Researcher: The target, a DUF5615 domain-containing protein from the Bacteroidota/Chlorobiota group, ends in a cysteine that lies right in the binding site. Its sequence, possibly one domain of the protein, is: MNFSFLVDVNLPKYFSFFNDQNFVFVSDINLQMSDTEIWNYALKNELVILTKDTDFYNRFLVAENAPKIIYFQLGNCTLKQLHLYFNDNWDKIQSEIKNSKLIIAKENHIECIC

The starting minibinder has 71 residues: MKFDEKEIEKLILRAHMNVKAKHENLTYDELIEYVTERATRRLKELYGDIDEKEAYKRVEELAKKKIKIVN

Structure prediction before any mutation:
């Protein structure tokens, strides 16, 4: 199954792994979008949220209707480190998102909430 | 014990958040144990007179279905 993604402002836009038509960038819609607006946009457009922001994880916990979310809990890393991370893990994350409502992507493992 | 599965799942997810906020380097078994203990305690707080052993078993079963780790 092919997924499309909504990339939050806390992830790099000019990033080799986000370089096709499956990626919509919050910064291209409205730099001032609230987390609520991002959430609703993702729901309406069937997009998987990519974010480093804990707020979407917290919203997932209490929501009746949630978009799929990939939450990157990687701490402070350079673009090079992020590229290496995606090089090692992006295929695995894409494989798991089909059956997951939430993925917590960590340095040493991936937690999937089904 | 006849609690709604969706209600138990909500307690599990909140317990997961709380356990992860307090513990950084848990094995899967430790994560499930702590999540199950916390969610079961919350269930007892909400509903009082429950069979704690039966509740723990049910919560643990659902936590294992809900939470997966991929290495």
């Amino acid at each position: 199954m092919n997924f499309s993604f909504l990339v939050d402002v806390n992830l790099p836009k000019y990033f080799s792994f986000f370089n096709d038509q499956n990626f919509v960038f919050v910064s291209d819609i409205n730099l001032q979008m609230s987390d609520t607006e991002i959430w609703n946009y993702a729901l309406k457009n069937e997009l998987v949220i990519l974010t480093k922001d804990t707020d979407f994880y917290n919203r997932f916990l209490v929501a009746e209707n949630a978009p799929k979310i990939i939450y990157f809990q990687l701490g402070n890393c350079t673009l090079k480190q992020l590229h290496l991370y995606f090089n090692d893990n992006w295929d695995k994350i894409q494989s798991e998102i089909k059956n997951s409502k939430l993925i917590i992507a960590k340095e040493n493992h991936i937690e999937c909430i089904c | 014990m006849k609690f709604d599965e969706k209600e138990i799942e909500k307690l599990i997810l909140r317990a997961h958040m709380n356990v992860k906020a307090k513990h950084e380097n848990l094995t899967y078994d430790e994560l499930i144990e702590y999540v199950t203990e916390r969610a079961t305690r919350r269930l007892k707080e909400l509903y009082g007179d429950i069979d704690e052993k039966e509740a723990y078993k049910r919560v643990e079963e659902l936590a294992k279905k809900k939470i997966k780790i991929v290495n």

How do they meet?

Modeller: A short binder strand pairs with the target's last strand, and the backbone hydrogen bonds run from target Ile110 to that terminal Cys114. The binder's first helix reaches target Tyr57, Leu61, Glu64 and Glu111. These structures and all outcomes are computed, so experiments might show something different.

Researcher: Each round is compared with the reference, the best design so far. What does I69N do, where the binder's strand residue Ile69 rests against target His109?

Modeller: It is predicted to impair binding. Asn69 still meets His109, and binder Lys68 gains contact with target Cys112, but asparagine is polar and less suited to strands, which may explain the loss.

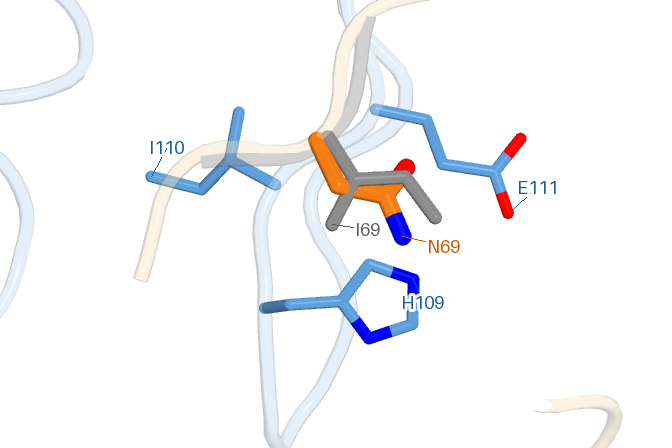
I69N beside target His109, Ile110 and Glu111, with the old side chain gray, the new one orange and target residues blue. Dashes in these pictures mark polar contacts in a single prediction; the text follows the consensus of the predictions, so the two can differ.

Researcher: And R58Q? Arg58, in the binder's third helix, has no lasting contact with the target.

Modeller: The score is about level. Gln58 makes no lasting contact either, and binder Lys66 loses its packing against target Cys114 at no evident cost.

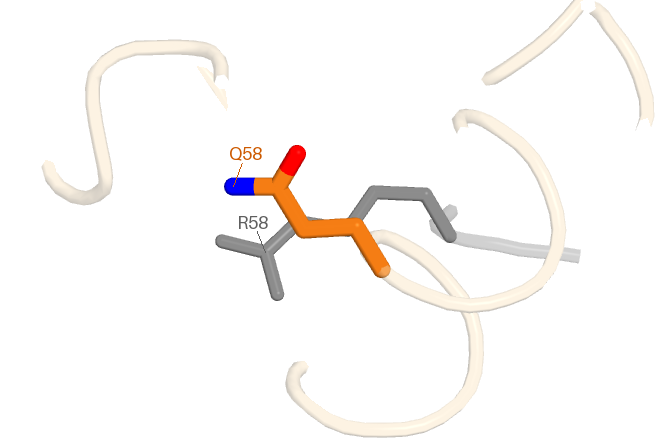
R58Q, with no target residue near enough to draw.

Researcher: Leu13, in the binder's first helix, grazes target Phe60, Leu61 and Ile113. What about L13I?

Modeller: Binding is predicted to stay much the same. Ile13 settles against target Ile113, as does binder His16, but the two isomers seem to serve this hydrophobic patch equally.

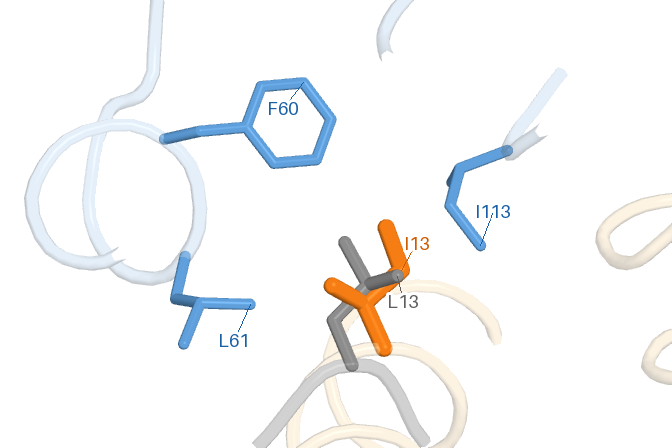
L13I with target Phe60, Leu61 and Ile113.

Researcher: Lys68, on the binder's strand, forms a salt bridge with target Glu96 and a backbone hydrogen bond with Cys112. How does K68A fare?

Modeller: It is expected to be a weaker binder, and its placement on the target becomes uncertain. Alanine cannot form the bridge, offers little surface and favors helices, any of which might unsettle the strand pairing.

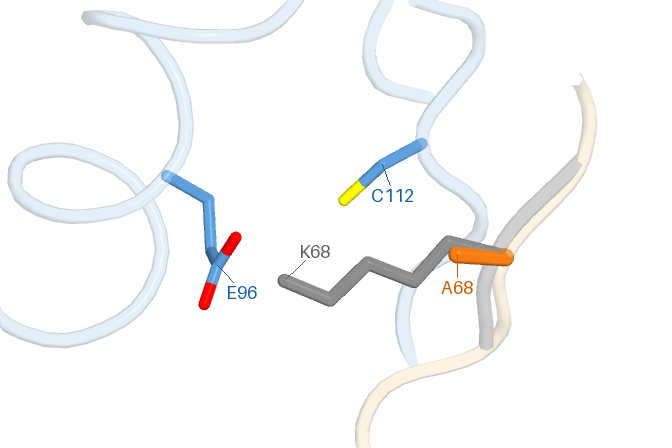
K68A with target Glu96 and Cys112.

Researcher: Take K20Y. Lys20, in the binder's first helix, bridges to target Glu111 but sits near the like charge of Lys106.

Modeller: That is computed to be neutral. Tyr20 lies against target Ile104, Lys106 and Glu111 and hydrogen-bonds to the last two. These gains and the relief of repulsion may just offset the lost salt bridge.

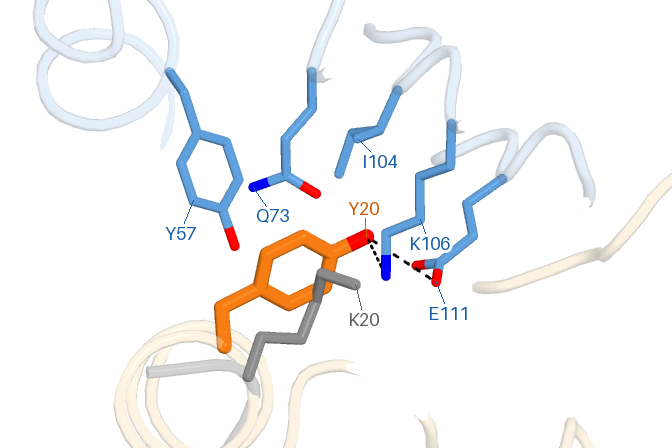
K20Y with target Tyr57, Gln73, Ile104, Lys106 and Glu111.

Researcher: What about K68E, reversing the charge of the binder lysine that pairs with target Glu96 and Cys112?

Modeller: The change is computed to be unfavorable, and no reliable bound arrangement emerges. A carboxylate near Glu96 would plausibly turn attraction into repulsion.

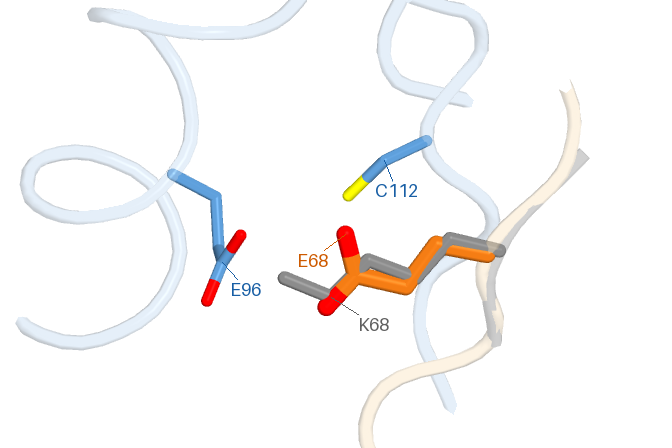
K68E with target Glu96 and Cys112.

Researcher: Met17, in the binder's first helix, leans on target Tyr57 and Leu61. Does M17L matter?

Modeller: It is expected to bind about as well. Leu17 keeps both contacts, and binder Leu13 moves against target Leu61. One medium hydrophobic side chain apparently stands in for another.

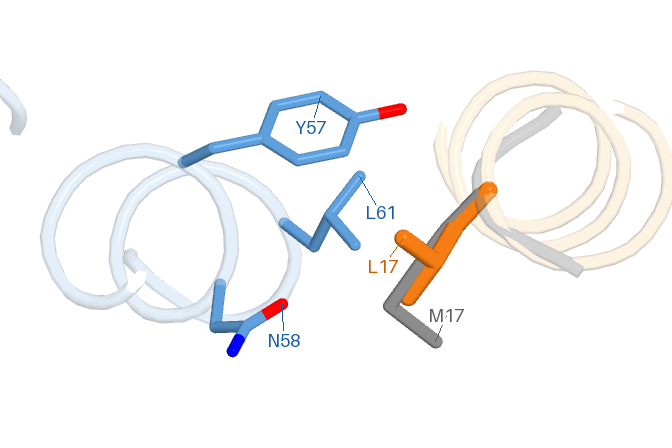
M17L with target Tyr57, Asn58 and Leu61.

Researcher: And M17E, putting a charge where that methionine meets target Tyr57 and Leu61?

Modeller: Again, little difference is predicted. Glu17 touches both residues, perhaps through its methylene groups while the carboxylate stays in water. The position seems tolerant.

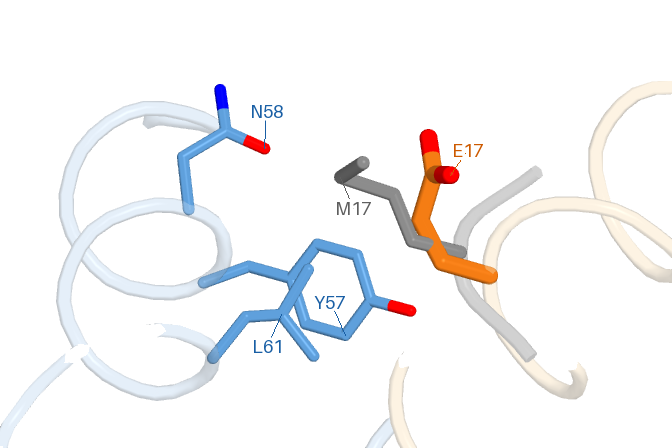
M17E with target Tyr57, Asn58 and Leu61.

Researcher: How about K68I, replacing the binder lysine that bridges to target Glu96 and bonds to the backbone of Cys112?

Modeller: It ties with the reference by the score. Ile68 loses the bridge, keeps the backbone bond and touches target Cys114. So the charge is dispensable, perhaps because isoleucine supplies packing and a strand preference that alanine and glutamate lack.

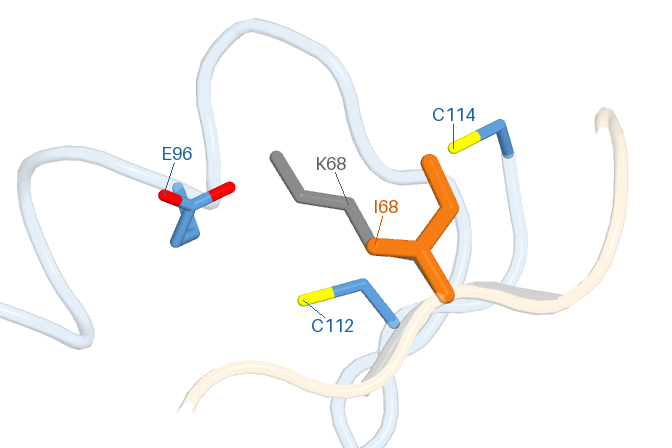
K68I with target Glu96, Cys112 and Cys114.

Researcher: Lys65, in the binder's third helix, only brushes target Cys114. What comes of K65W?

Modeller: Predicted binding hardly moves. Trp65 makes the same glancing contact, so the large ring apparently finds nothing to fill.

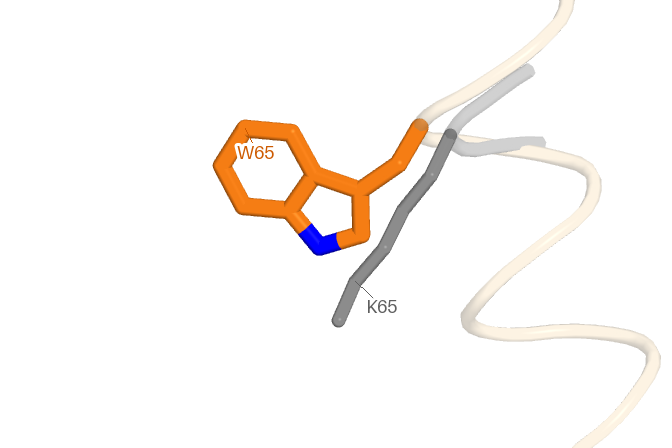
K65W, with no target residue near enough to draw.

Researcher: Then E9Y. Glu9, in the binder's first helix, holds no persistent contact with the target.

Modeller: This is predicted to improve binding, and it becomes the reference. Tyr9 lightly touches target Phe60, Lys101, Ile113 and Cys114. Binder His16 gains contact with Ile113, while binder Lys66 loses one hydrogen bond to the Cys114 backbone. The ring may help cover this partly hydrophobic edge, though such light contacts leave the reason uncertain.

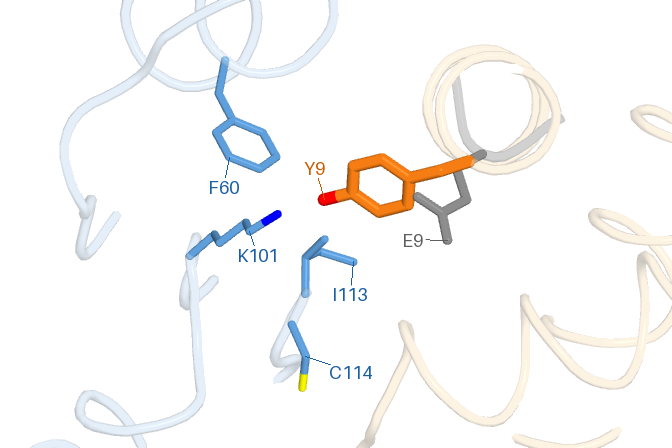
E9Y with target Phe60, Lys101, Ile113 and Cys114.

Researcher: With Tyr9 in place, what does K66S do? Lys66, ending the binder's third helix, pairs its backbone with target Cys114 and lies near target Lys101.

Modeller: The design is superior by the score, so Ser66 is carried forward too. The backbone bond remains, and binder Tyr9 now hydrogen-bonds to the Cys114 backbone, although binder His16 and Ile67 lose contact with target Ile113. Serine probably helps by removing the repulsion with Lys101, and perhaps by making room for the tyrosine.

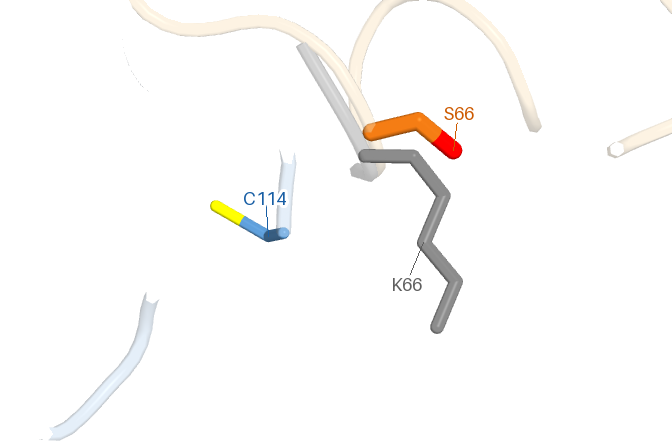
K66S with target Cys114.

Researcher: Val70, on the binder's strand, nestles against target Lys92 and Glu96 and pairs its backbone with Ile110. What about V70T?

Modeller: A weaker binder is expected. Thr70 keeps Lys92 and Ile110 but loses Glu96, as does binder Lys68, and added contacts along the strand do not compensate. Threonine has nearly valine's shape, so the likely problem is a hydroxyl where a methyl lay against the target's helix.

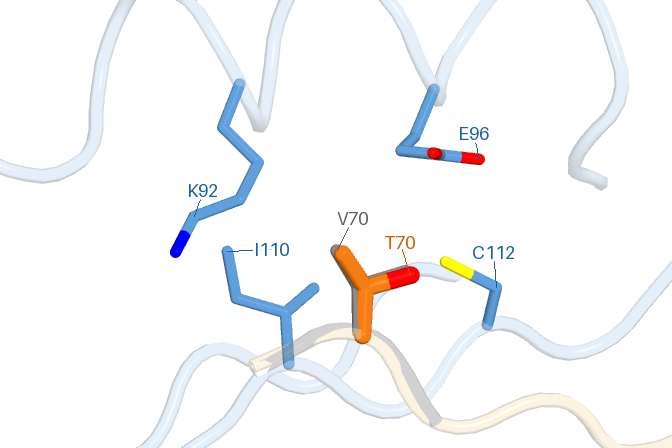
V70T with target Lys92, Glu96, Ile110 and Cys112.

Researcher: His16, in the binder's first helix, hydrogen-bonds to target Glu111. How does H16Y turn out?

Modeller: It is predicted to improve binding by a large margin and joins the reference. Tyr16 keeps the Glu111 bond and fits against target Tyr57, Leu61, Ile104 and Ile113. Nearby, binder Leu13 shifts from target Phe60 to Leu61, and binder Met17 from Tyr57 to Asn58. The larger ring seems to fill a hydrophobic hollow between the target's helix and sheet while still satisfying the glutamate.

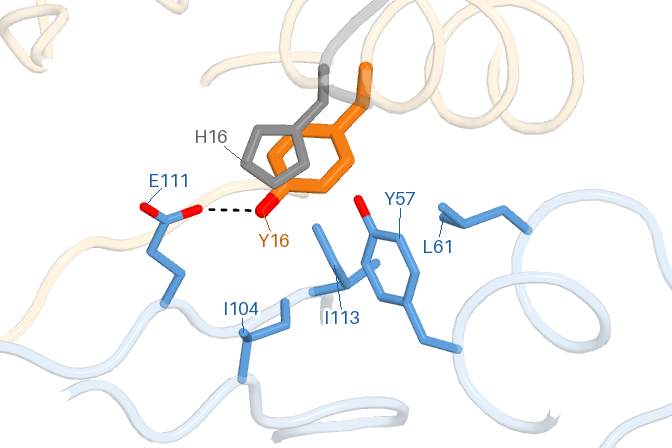
H16Y with target Tyr57, Leu61, Ile104, Glu111 and Ile113.

Researcher: What of K65A, shortening the binder lysine that skims target Cys114?

Modeller: The computed effect is negligible. Ala65 also skims Cys114. With lysine, tryptophan and alanine behaving alike, this side chain probably contributes little.

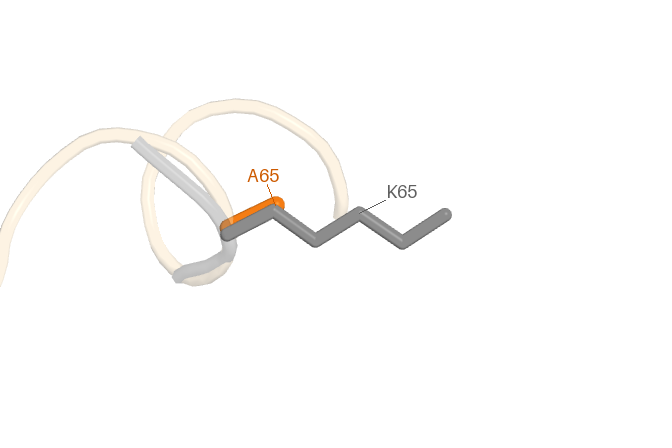
K65A, with no target residue near enough to draw.

Researcher: Binder Tyr9 hydrogen-bonds to the backbone of target Cys114. What happens with Y9H?

Modeller: That is inferior by the score. His9 keeps the bond, binder Ile67 regains target Ile113, and binder Met17 loses target Asn58. The contacts don't clearly explain the result, but tyrosine's larger, less polar ring may matter beyond its hydrogen bond.

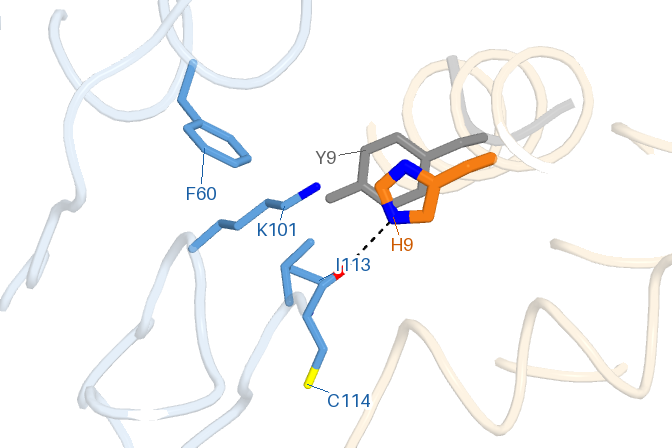
Y9H with target Phe60, Lys101, Ile113 and Cys114.

Researcher: And V70I, enlarging the binder valine that meets target Lys92, Glu96 and Ile110?

Modeller: Binding is predicted to be essentially unchanged, so valine stays. Ile70 keeps all those contacts, while binder Met17 reaches target Val62 and binder Lys68 reaches Cys114. Together with the threonine result, this suggests that nonpolar character matters more than an extra carbon.

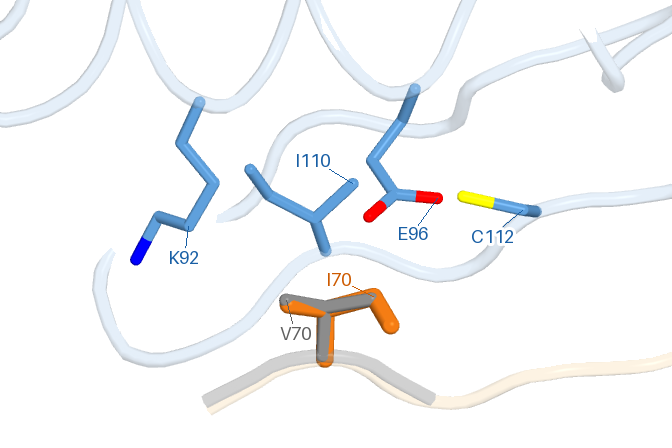
V70I with target Lys92, Glu96, Ile110 and Cys112.

Researcher: How does K68I do on the present reference, where binder Lys68 still has its target Glu96 bridge and Cys112 backbone bond?

Modeller: It is again computed to be neutral, and lysine stays. Ile68 keeps the backbone bond and trades the bridge for contact with target Cys114, which seems an even exchange. Binder Ile67 gains target Ile113, and binder Met17 loses Asn58.

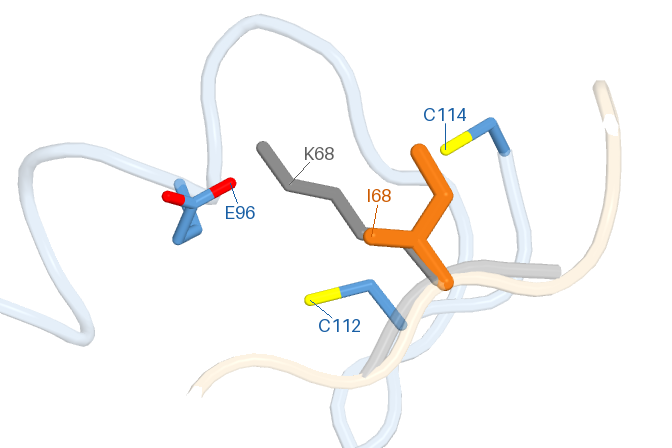
K68I with target Glu96, Cys112 and Cys114.

Researcher: Which design is best overall?

Modeller: The one carrying E9Y/H16Y/K66S, which is expected to be a far stronger binder than the start and has a confidently predicted interface: MKFDEKEIYKLILRAYMNVKAKHENLTYDELIEYVTERATRRLKELYGDIDEKEAYKRVEELAKKSIKIVN

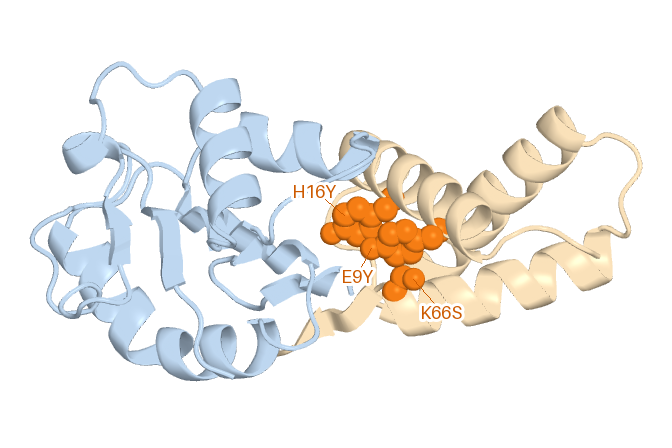
The whole final complex, with the target pale blue, the binder pale orange and side chains that differ from the start as orange spheres.

Researcher: So what does this target want from a binder?

Modeller: The predictions favor a first helix that covers the target's hydrophobic surface. Above all, they favor tyrosine at binder position 16, with its ring among target Tyr57, Leu61, Ile104 and Ile113 and a hydrogen bond to Glu111. Tyrosine is also preferred to glutamate or histidine at position 9, beside target Cys114, and small, uncharged serine to lysine at 66, near target Lys101.

They also favor a strand paired with target Ile110 through Cys114, with lysine or isoleucine at binder position 68, isoleucine at 69, and valine or isoleucine at 70. Binder positions 13, 17, 20, 58 and 65 tolerate the changes tried, and the salt bridge from binder Lys10 to target Glu64 is untested. The changes to avoid, by these predictions, lie mostly on the strand: alanine or glutamate at 68, asparagine at 69 and threonine at 70.